Student: A cysteine, the signature residue of peroxiredoxins, lies in the site on our target, a thioredoxin-dependent peroxiredoxin from Actinomycetota.

The target sequence is: MRSVVAVGEEAPDFDLLGVDGATGVAGRWCLSDHRGAPVVVLFYPGDSSPVCRRQLGEYTEGISAFSQLDAVVLAVSHQSPASHRRFAERSGGFAFPLLSDSDKAVAREWGVLGLLDLYRRCSFVLDAAGIVRHAHRSIGPGLLYRPATEVLDVVRGLAGSDPAD

The starting minibinder, 63 residues long, is: SALDQVIEMLKNLNEGLMSKDAIKARNEILEKYEKVKKAGGKEREKLKKEAIKMIKDFNEDYI

How are its substitutions judged?

Tutor: Each round is compared with the reference, the best design so far. All structures and effects on binding are computed predictions, not measurements.

Student: Binder D61 rests against target S48. The terminal I63 touches target P45, P141, G142 and L143, while its backbone hydrogen-bonds to S49 and R121. Would ordering D61N+I63L give me a better binder?

Tutor: No, a worse one is predicted. N61 gains a hydrogen bond to target S48, but L63 loses P45, G142 and the S49 bond. Poorer seating of the terminus may outweigh the gain.

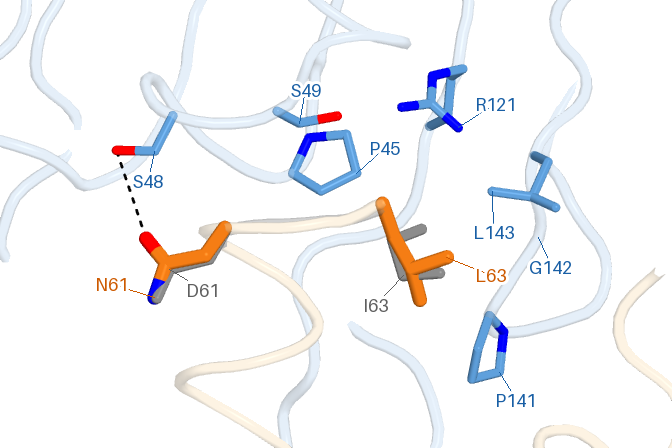
D61N+I63L is shown near target P45, S48, S49 and R121, with old side chains gray, new ones orange and target residues blue. Here and below, any dashes link polar atoms that lie close in one sampled model; the text counts only contacts that most of the models share.

Student: Binder Q5 lies against target L115, and E60 touches and hydrogen-bonds to target H78. Is Q5F+E60A better, worse or the same?

Tutor: Far worse, as modelled, with no reliable placement on the target. Alanine cannot keep that hydrogen bond, and phenylalanine may crowd L115, so either could be responsible.

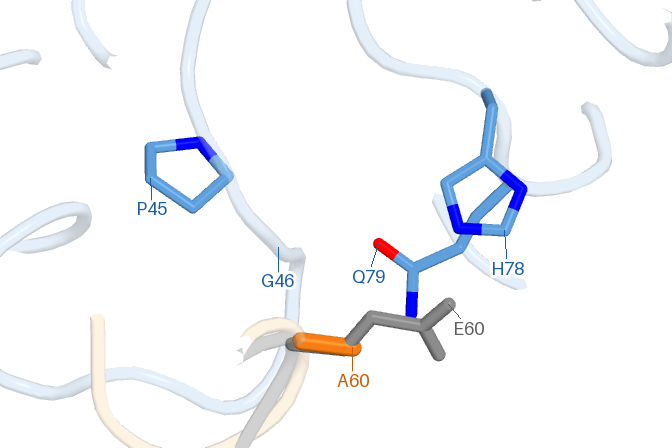
E60A is overlaid on the reference pose beside target H78 and Q79.

Student: Does E60Q+I63F, changing the partner of target H78 and the terminus beside target P45, favor binding or disfavor it?

Tutor: The prediction strongly disfavors it. The pose is uncertain, so contacts cannot say whether the lost charge or the bulkier terminus matters.

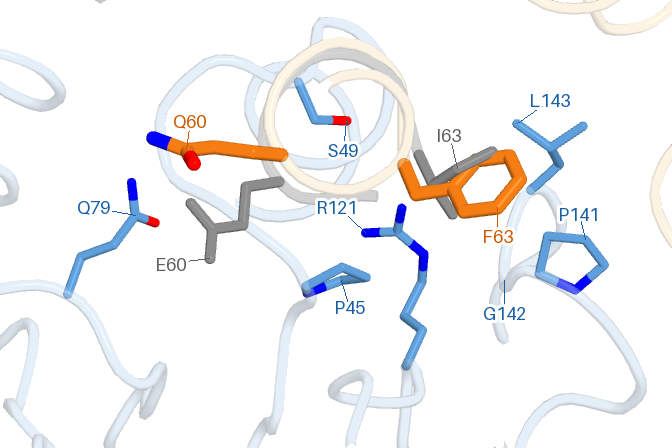
E60Q+I63F appears with target P45, Q79, R121 and P141.

Student: In helix 3, binder I52 meets target L116, and D61 meets target S48. Would I52W+D61L improve on the reference?

Tutor: No, expect a far worse binder, without a dependable pose. Tryptophan may be too large beside L116, and leucine may suit the polar serine poorly.

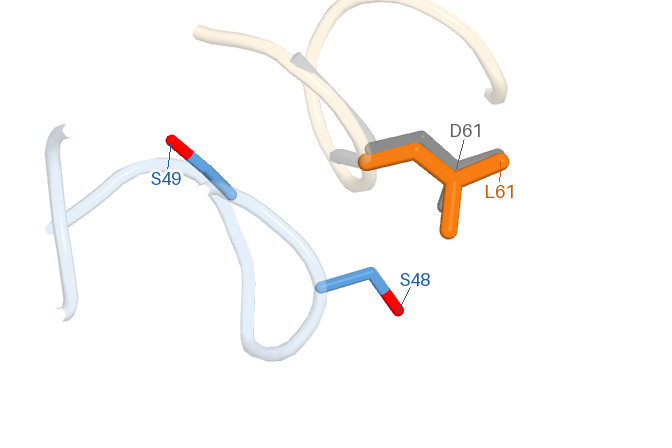
D61L is superimposed on the reference pose near target S48 and S49.

Student: In the binder's loop, L13 touches target L143, and L17 touches both L143 and L144. How does L13D+L17M compare?

Tutor: It is predicted to be worse, and its placement is unclear. Burying aspartate's charge against a leucine is plausibly costly, though methionine could contribute.

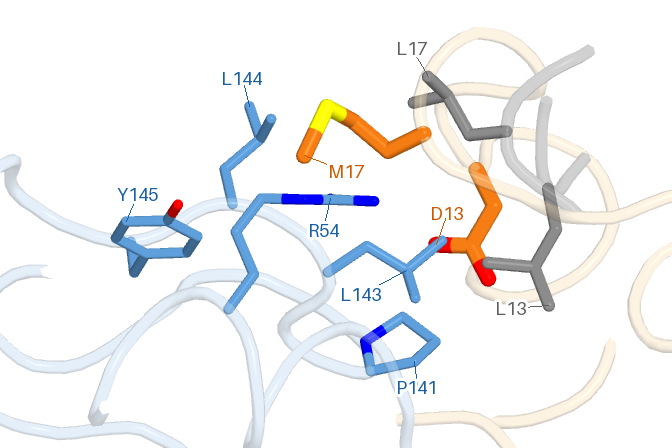
L13D+L17M is drawn with target P141, L143 and L144.

Student: Back to binder E60 on target H78, and I63 between target P45 and the P141 loop. Does E60N+I63A favor binding?

Tutor: It does in the prediction, and becomes the reference. N60 keeps the H78 hydrogen bond. A63 gives up target G142 and L143 but retains P45, P141 and its backbone bonds to S49 and R121, while binder D61 slips from S48. Those backbone bonds may matter more than terminal bulk, although neither substitution is tested alone.

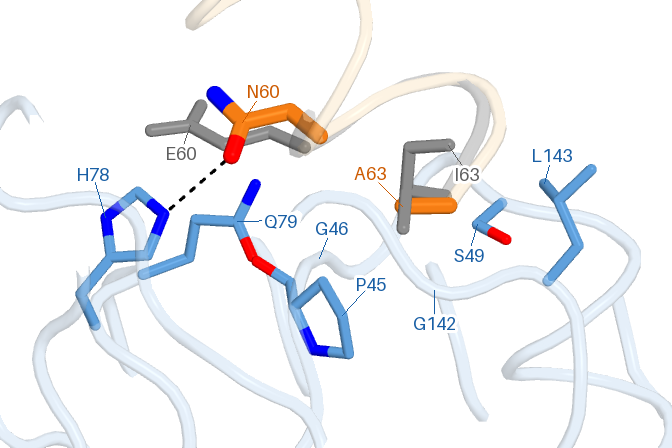
E60N+I63A is shown among target P45, S49, H78 and L143.

Student: Binder K56 lies on target L118, and D61 now only grazes target S48, S49 and P50. Would ordering K56H+D61N give me a better binder?

Tutor: Yes, a far better one by prediction, so both carry forward into the reference. H56 stays on L118 and adds a hydrogen bond to the target's L116 backbone, while N61 settles against S48. Histidine's ring may help by combining packing with a directed bond, and a neutral amide may suit the serine loop. Their contributions cannot be separated.

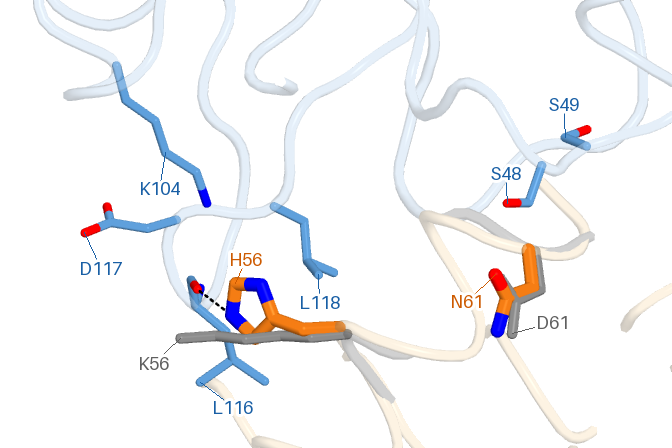
K56H+D61N appears beside target S48, L116 and L118.

Student: Like H56, binder N59 touches target L118, and it hydrogen-bonds to the target's Y119 backbone. Is H56T+N59Y better, worse or the same?

Tutor: Far worse, as computed. T56 hardly reaches L118, while Y59 spreads over target L118, G140 and P141, and helix 1 contacts shift. The bonds to the target's L116 and Y119 backbones disappear, suggesting that extra packing cannot replace them.

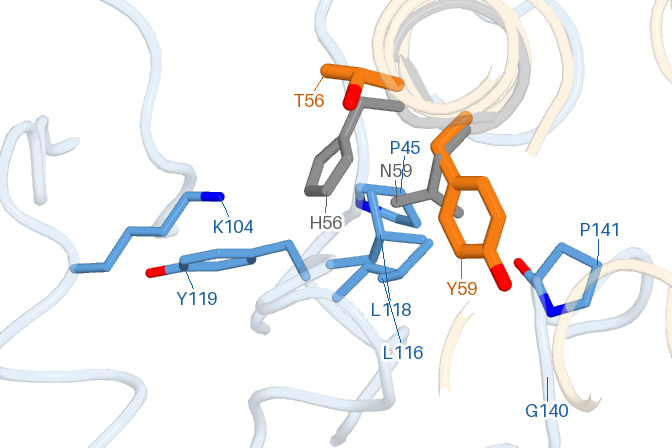
H56T+N59Y is drawn with target L116, L118, Y119 and P141.

Student: Binder A2 touches target L115 and L116, and A63 sits against target P45 and P141. Does A2P+A63F favor binding?

Tutor: It is strongly disfavored in the model. P2 loses L115, and binder L10 leaves P141. F63 keeps the backbone bonds and adds target G142 and L143, so more contact need not help. A disturbed helix 1 or an oversized terminus could explain this.

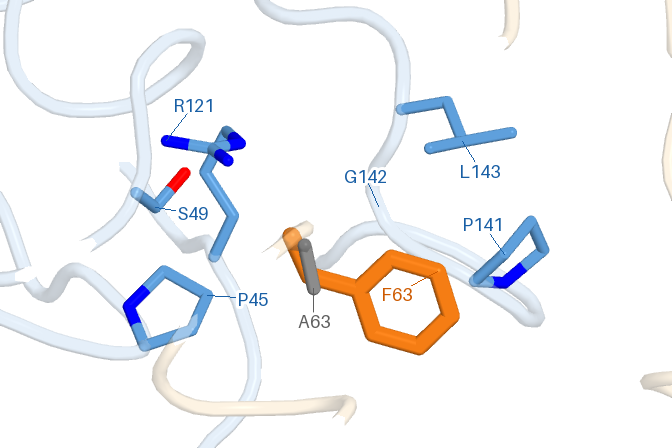
A63F is shown with target P45, P141, G142 and L143.

Student: Binder L3 just brushes target L116, while M9 rests on target P141. Would L3N+M9I be an improvement?

Tutor: No, predicted binding is far worse, and no convincing pose emerges. Asparagine might destabilize helix 1, or branched isoleucine might lack methionine's reach.

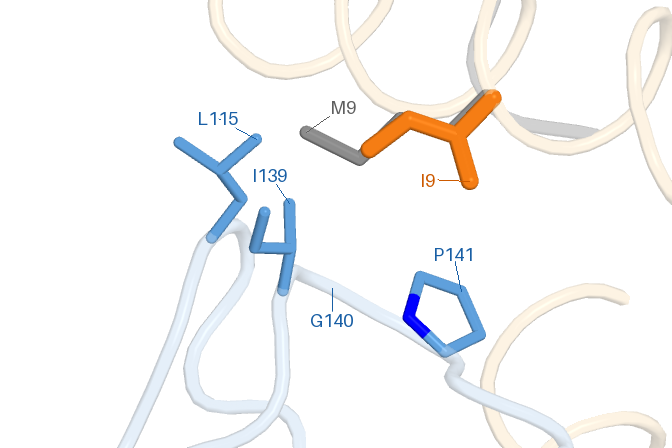
M9I appears near target I139, G140 and P141.

Student: Binder L13 contacts target L143, and I55 spans target L116 and L118. Where does L13I+I55V stand against the reference?

Tutor: It is computed to be worse. I13 moves to target P141, which binder M9 and L10 leave, and the shorter V55 loses L116. Even conservative substitutions seem able to loosen this hydrophobic fit.

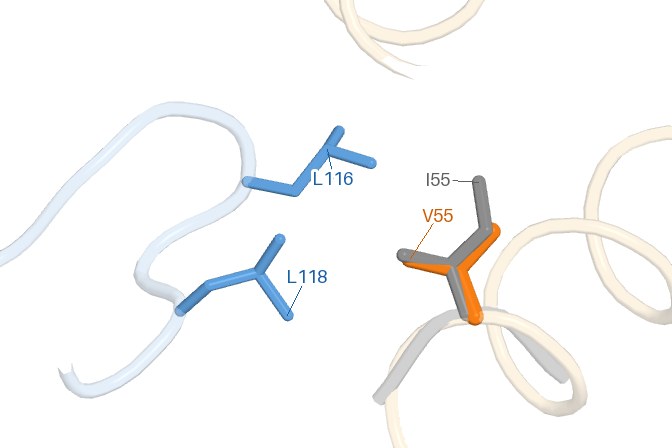
I55V is drawn beside target L116 and L118.

Student: Binder L17 leans on target L144, whereas Y62 only skims target S49, V51 and L143. Does L17V+Y62N help or hinder binding?

Tutor: It hinders it, by prediction. V17 has no lasting target contact, N62 remains peripheral, and binder A63 loses target P141. Valine may be too short, and tyrosine may have helped position the terminus.

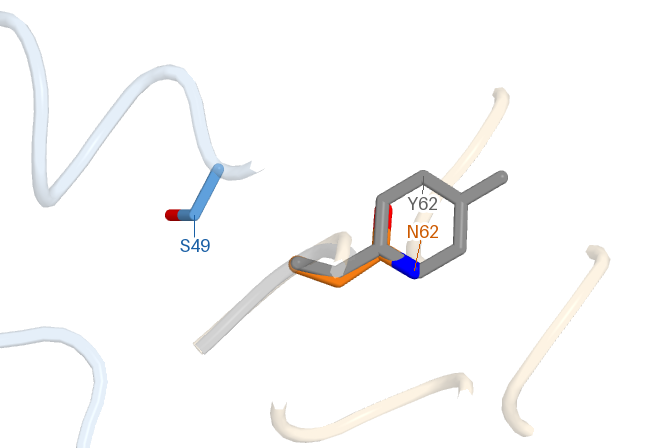
Y62N is shown next to target S49.

Student: Binder L13 sits on target L143, which its neighbor N14 scarcely reaches. Would ordering L13F+N14Q get me something better?

Tutor: No, it is expected to bind worse. F13 touches target P141 as well as L143, but binder L10 loses P141 and Q14 makes no consistent contact. The ring may displace existing packing.

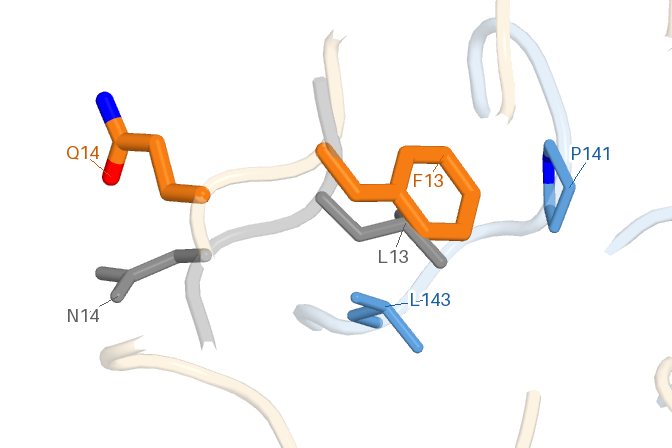
L13F+N14Q appears with target P141 and L143.

Student: Binder A2 meets target L115 and L116, and N60 hydrogen-bonds to target H78. Is A2L+N60S better, worse or the same?

Tutor: Far worse in the prediction. L2 keeps only L116, and S60 trades H78 for a backbone-to-backbone bond with target S49. Binder L10 and I52 lose their packing too. Either added bulk at position 2 or the missing H78 bond may be the cost.

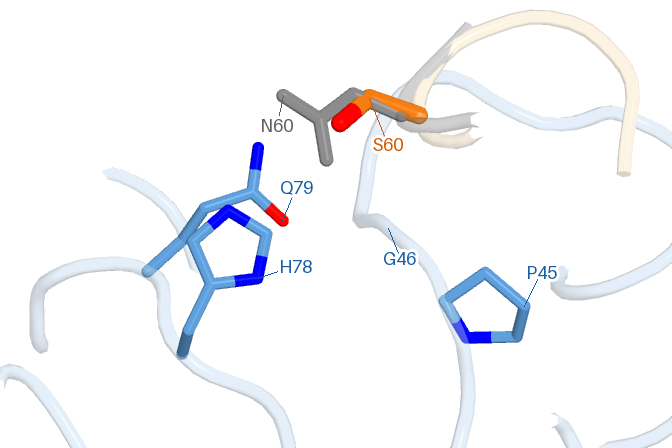
N60S is drawn near target G46, H78 and Q79.

Student: Binder M18 lies against target L143, and F58 against target P141. Does M18R+F58Y favor binding?

Tutor: The model strongly disfavors it and gives no trustworthy pose. Both substitutions bring polar groups to nonpolar partners, which probably makes burial harder.

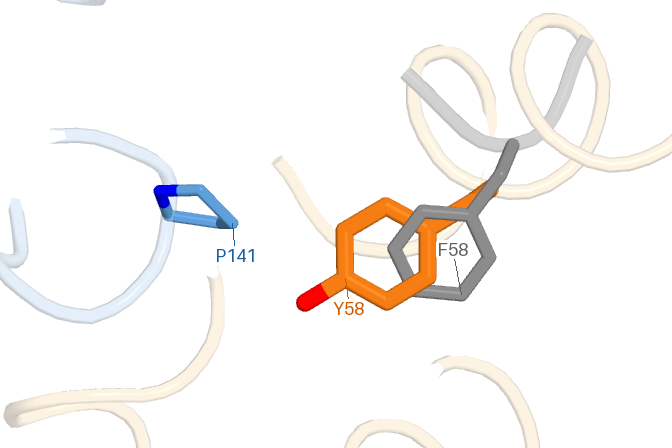
F58Y is shown beside target P141.

Student: Binder V6 nestles among target L115, L116 and L118, and I52 also touches L116. Would V6L+I52M give me a better binder?

Tutor: No, a far worse one, as modelled. Both keep their partners and binder H56 gains packing against target L116, but binder I55 loses L116 and L10 loses target P141. Longer side chains may push their neighbors away, though the contacts hardly explain so large a drop.

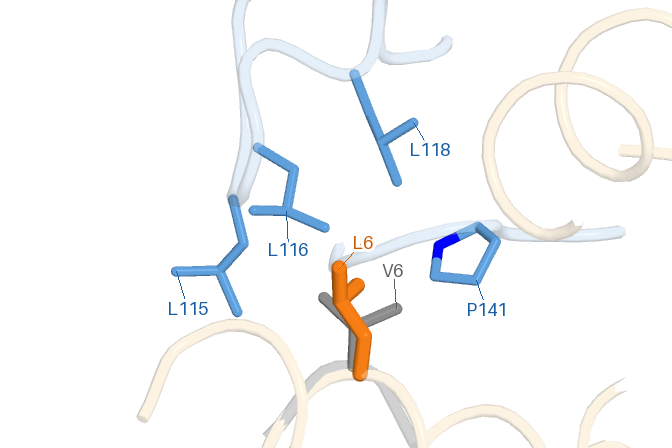
V6L appears among target L115, L116 and L118.

Student: With binder L13 on target L143 and N60 bonded to target H78, how does L13I+N60L compare?

Tutor: It is predicted to be far worse. I13 keeps L143. L60 leaves H78 for target P45, G46 and S49, and its backbone bonds to S49 and R121. Binder M18 and A63 lose target L143 and P141 respectively, hinting at an unfavorable shift of the end of helix 3.

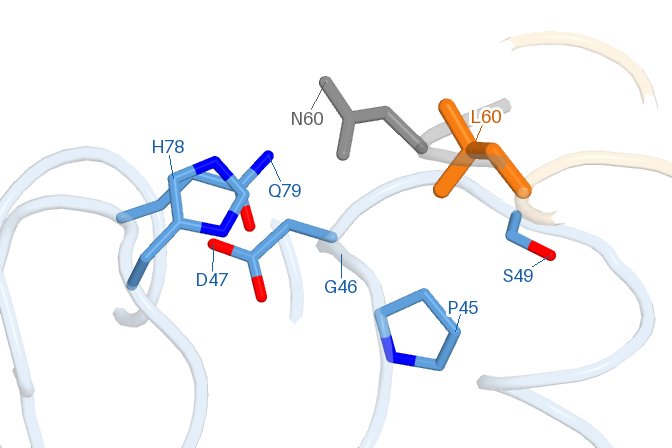
N60L is drawn with target P45, G46, S49 and H78.

Student: Binder L13 and M18 share target L143. Does L13M+M18N favor binding or disfavor it?

Tutor: It strongly disfavors it, as computed. M13 moves to target P141 and N18 merely grazes target R54, while binder L10, L17 and A63 each lose some packing. The binder loop seems to lose its hydrophobic hold.

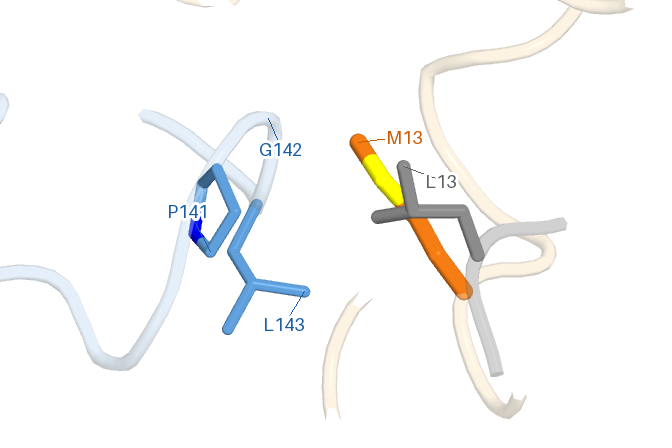
L13M is shown near target P141, G142 and L143.

Student: Binder H56 engages target L118 and the L116 backbone, and A63 fits against target P45 and P141. Would ordering H56T+A63Q improve matters?

Tutor: No, expect far worse binding, with the pose unresolved. Both variants containing T56 fare badly, consistent with threonine being too short for the L116 bond, but each carries another substitution.

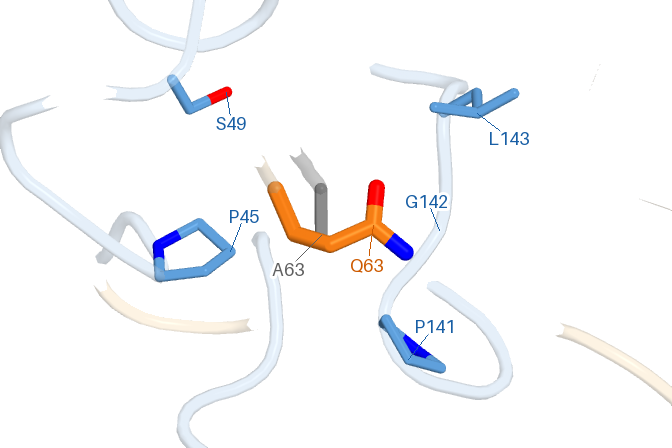
A63Q appears beside target P45, S49 and P141.

Student: Which design is best overall?

Tutor: The one carrying K56H+E60N+D61N+I63A. It is predicted to bind far better than the start, with a confidently modelled interface.

Its sequence is: SALDQVIEMLKNLNEGLMSKDAIKARNEILEKYEKVKKAGGKEREKLKKEAIKMIHDFNNNYA

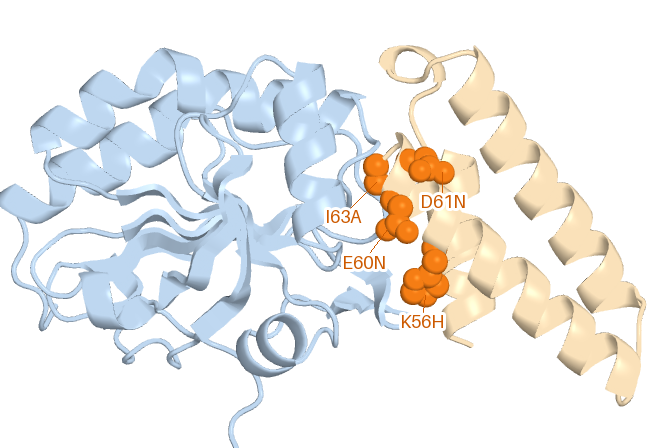
The final complex is shown with the target pale blue, the binder pale orange and the side chains of K56H+E60N+D61N+I63A as orange spheres.

Student: So what does this target want from a binder?

Tutor: The predictions favor closely fitted nonpolar side chains on two patches. Binder A2, V6, I52 and I55 cover target L115, L116 and L118, with Q5 alongside. Binder M9, L10 and F58 meet target P141, while L13, L17 and M18 cover target L143 and L144.

Along helix 3, they favor polar side chains that can be buried without a charge: H56 and N59 bonding to the target's L116 and Y119 backbones, N60 bonding to target H78, and N61 against target S48. A small A63 ends the chain, its backbone bonded to target S49 and R121.

Because the substitutions come in pairs, single-position lessons remain inferences. Still, the predictions argue against adding bulk at binder positions 2, 6, 52 and 63, shortening 17 or 55, putting polar groups at 13, 18 or 58, and trading the hydrogen bonds at 56, 59 and 60 for more hydrophobic contact.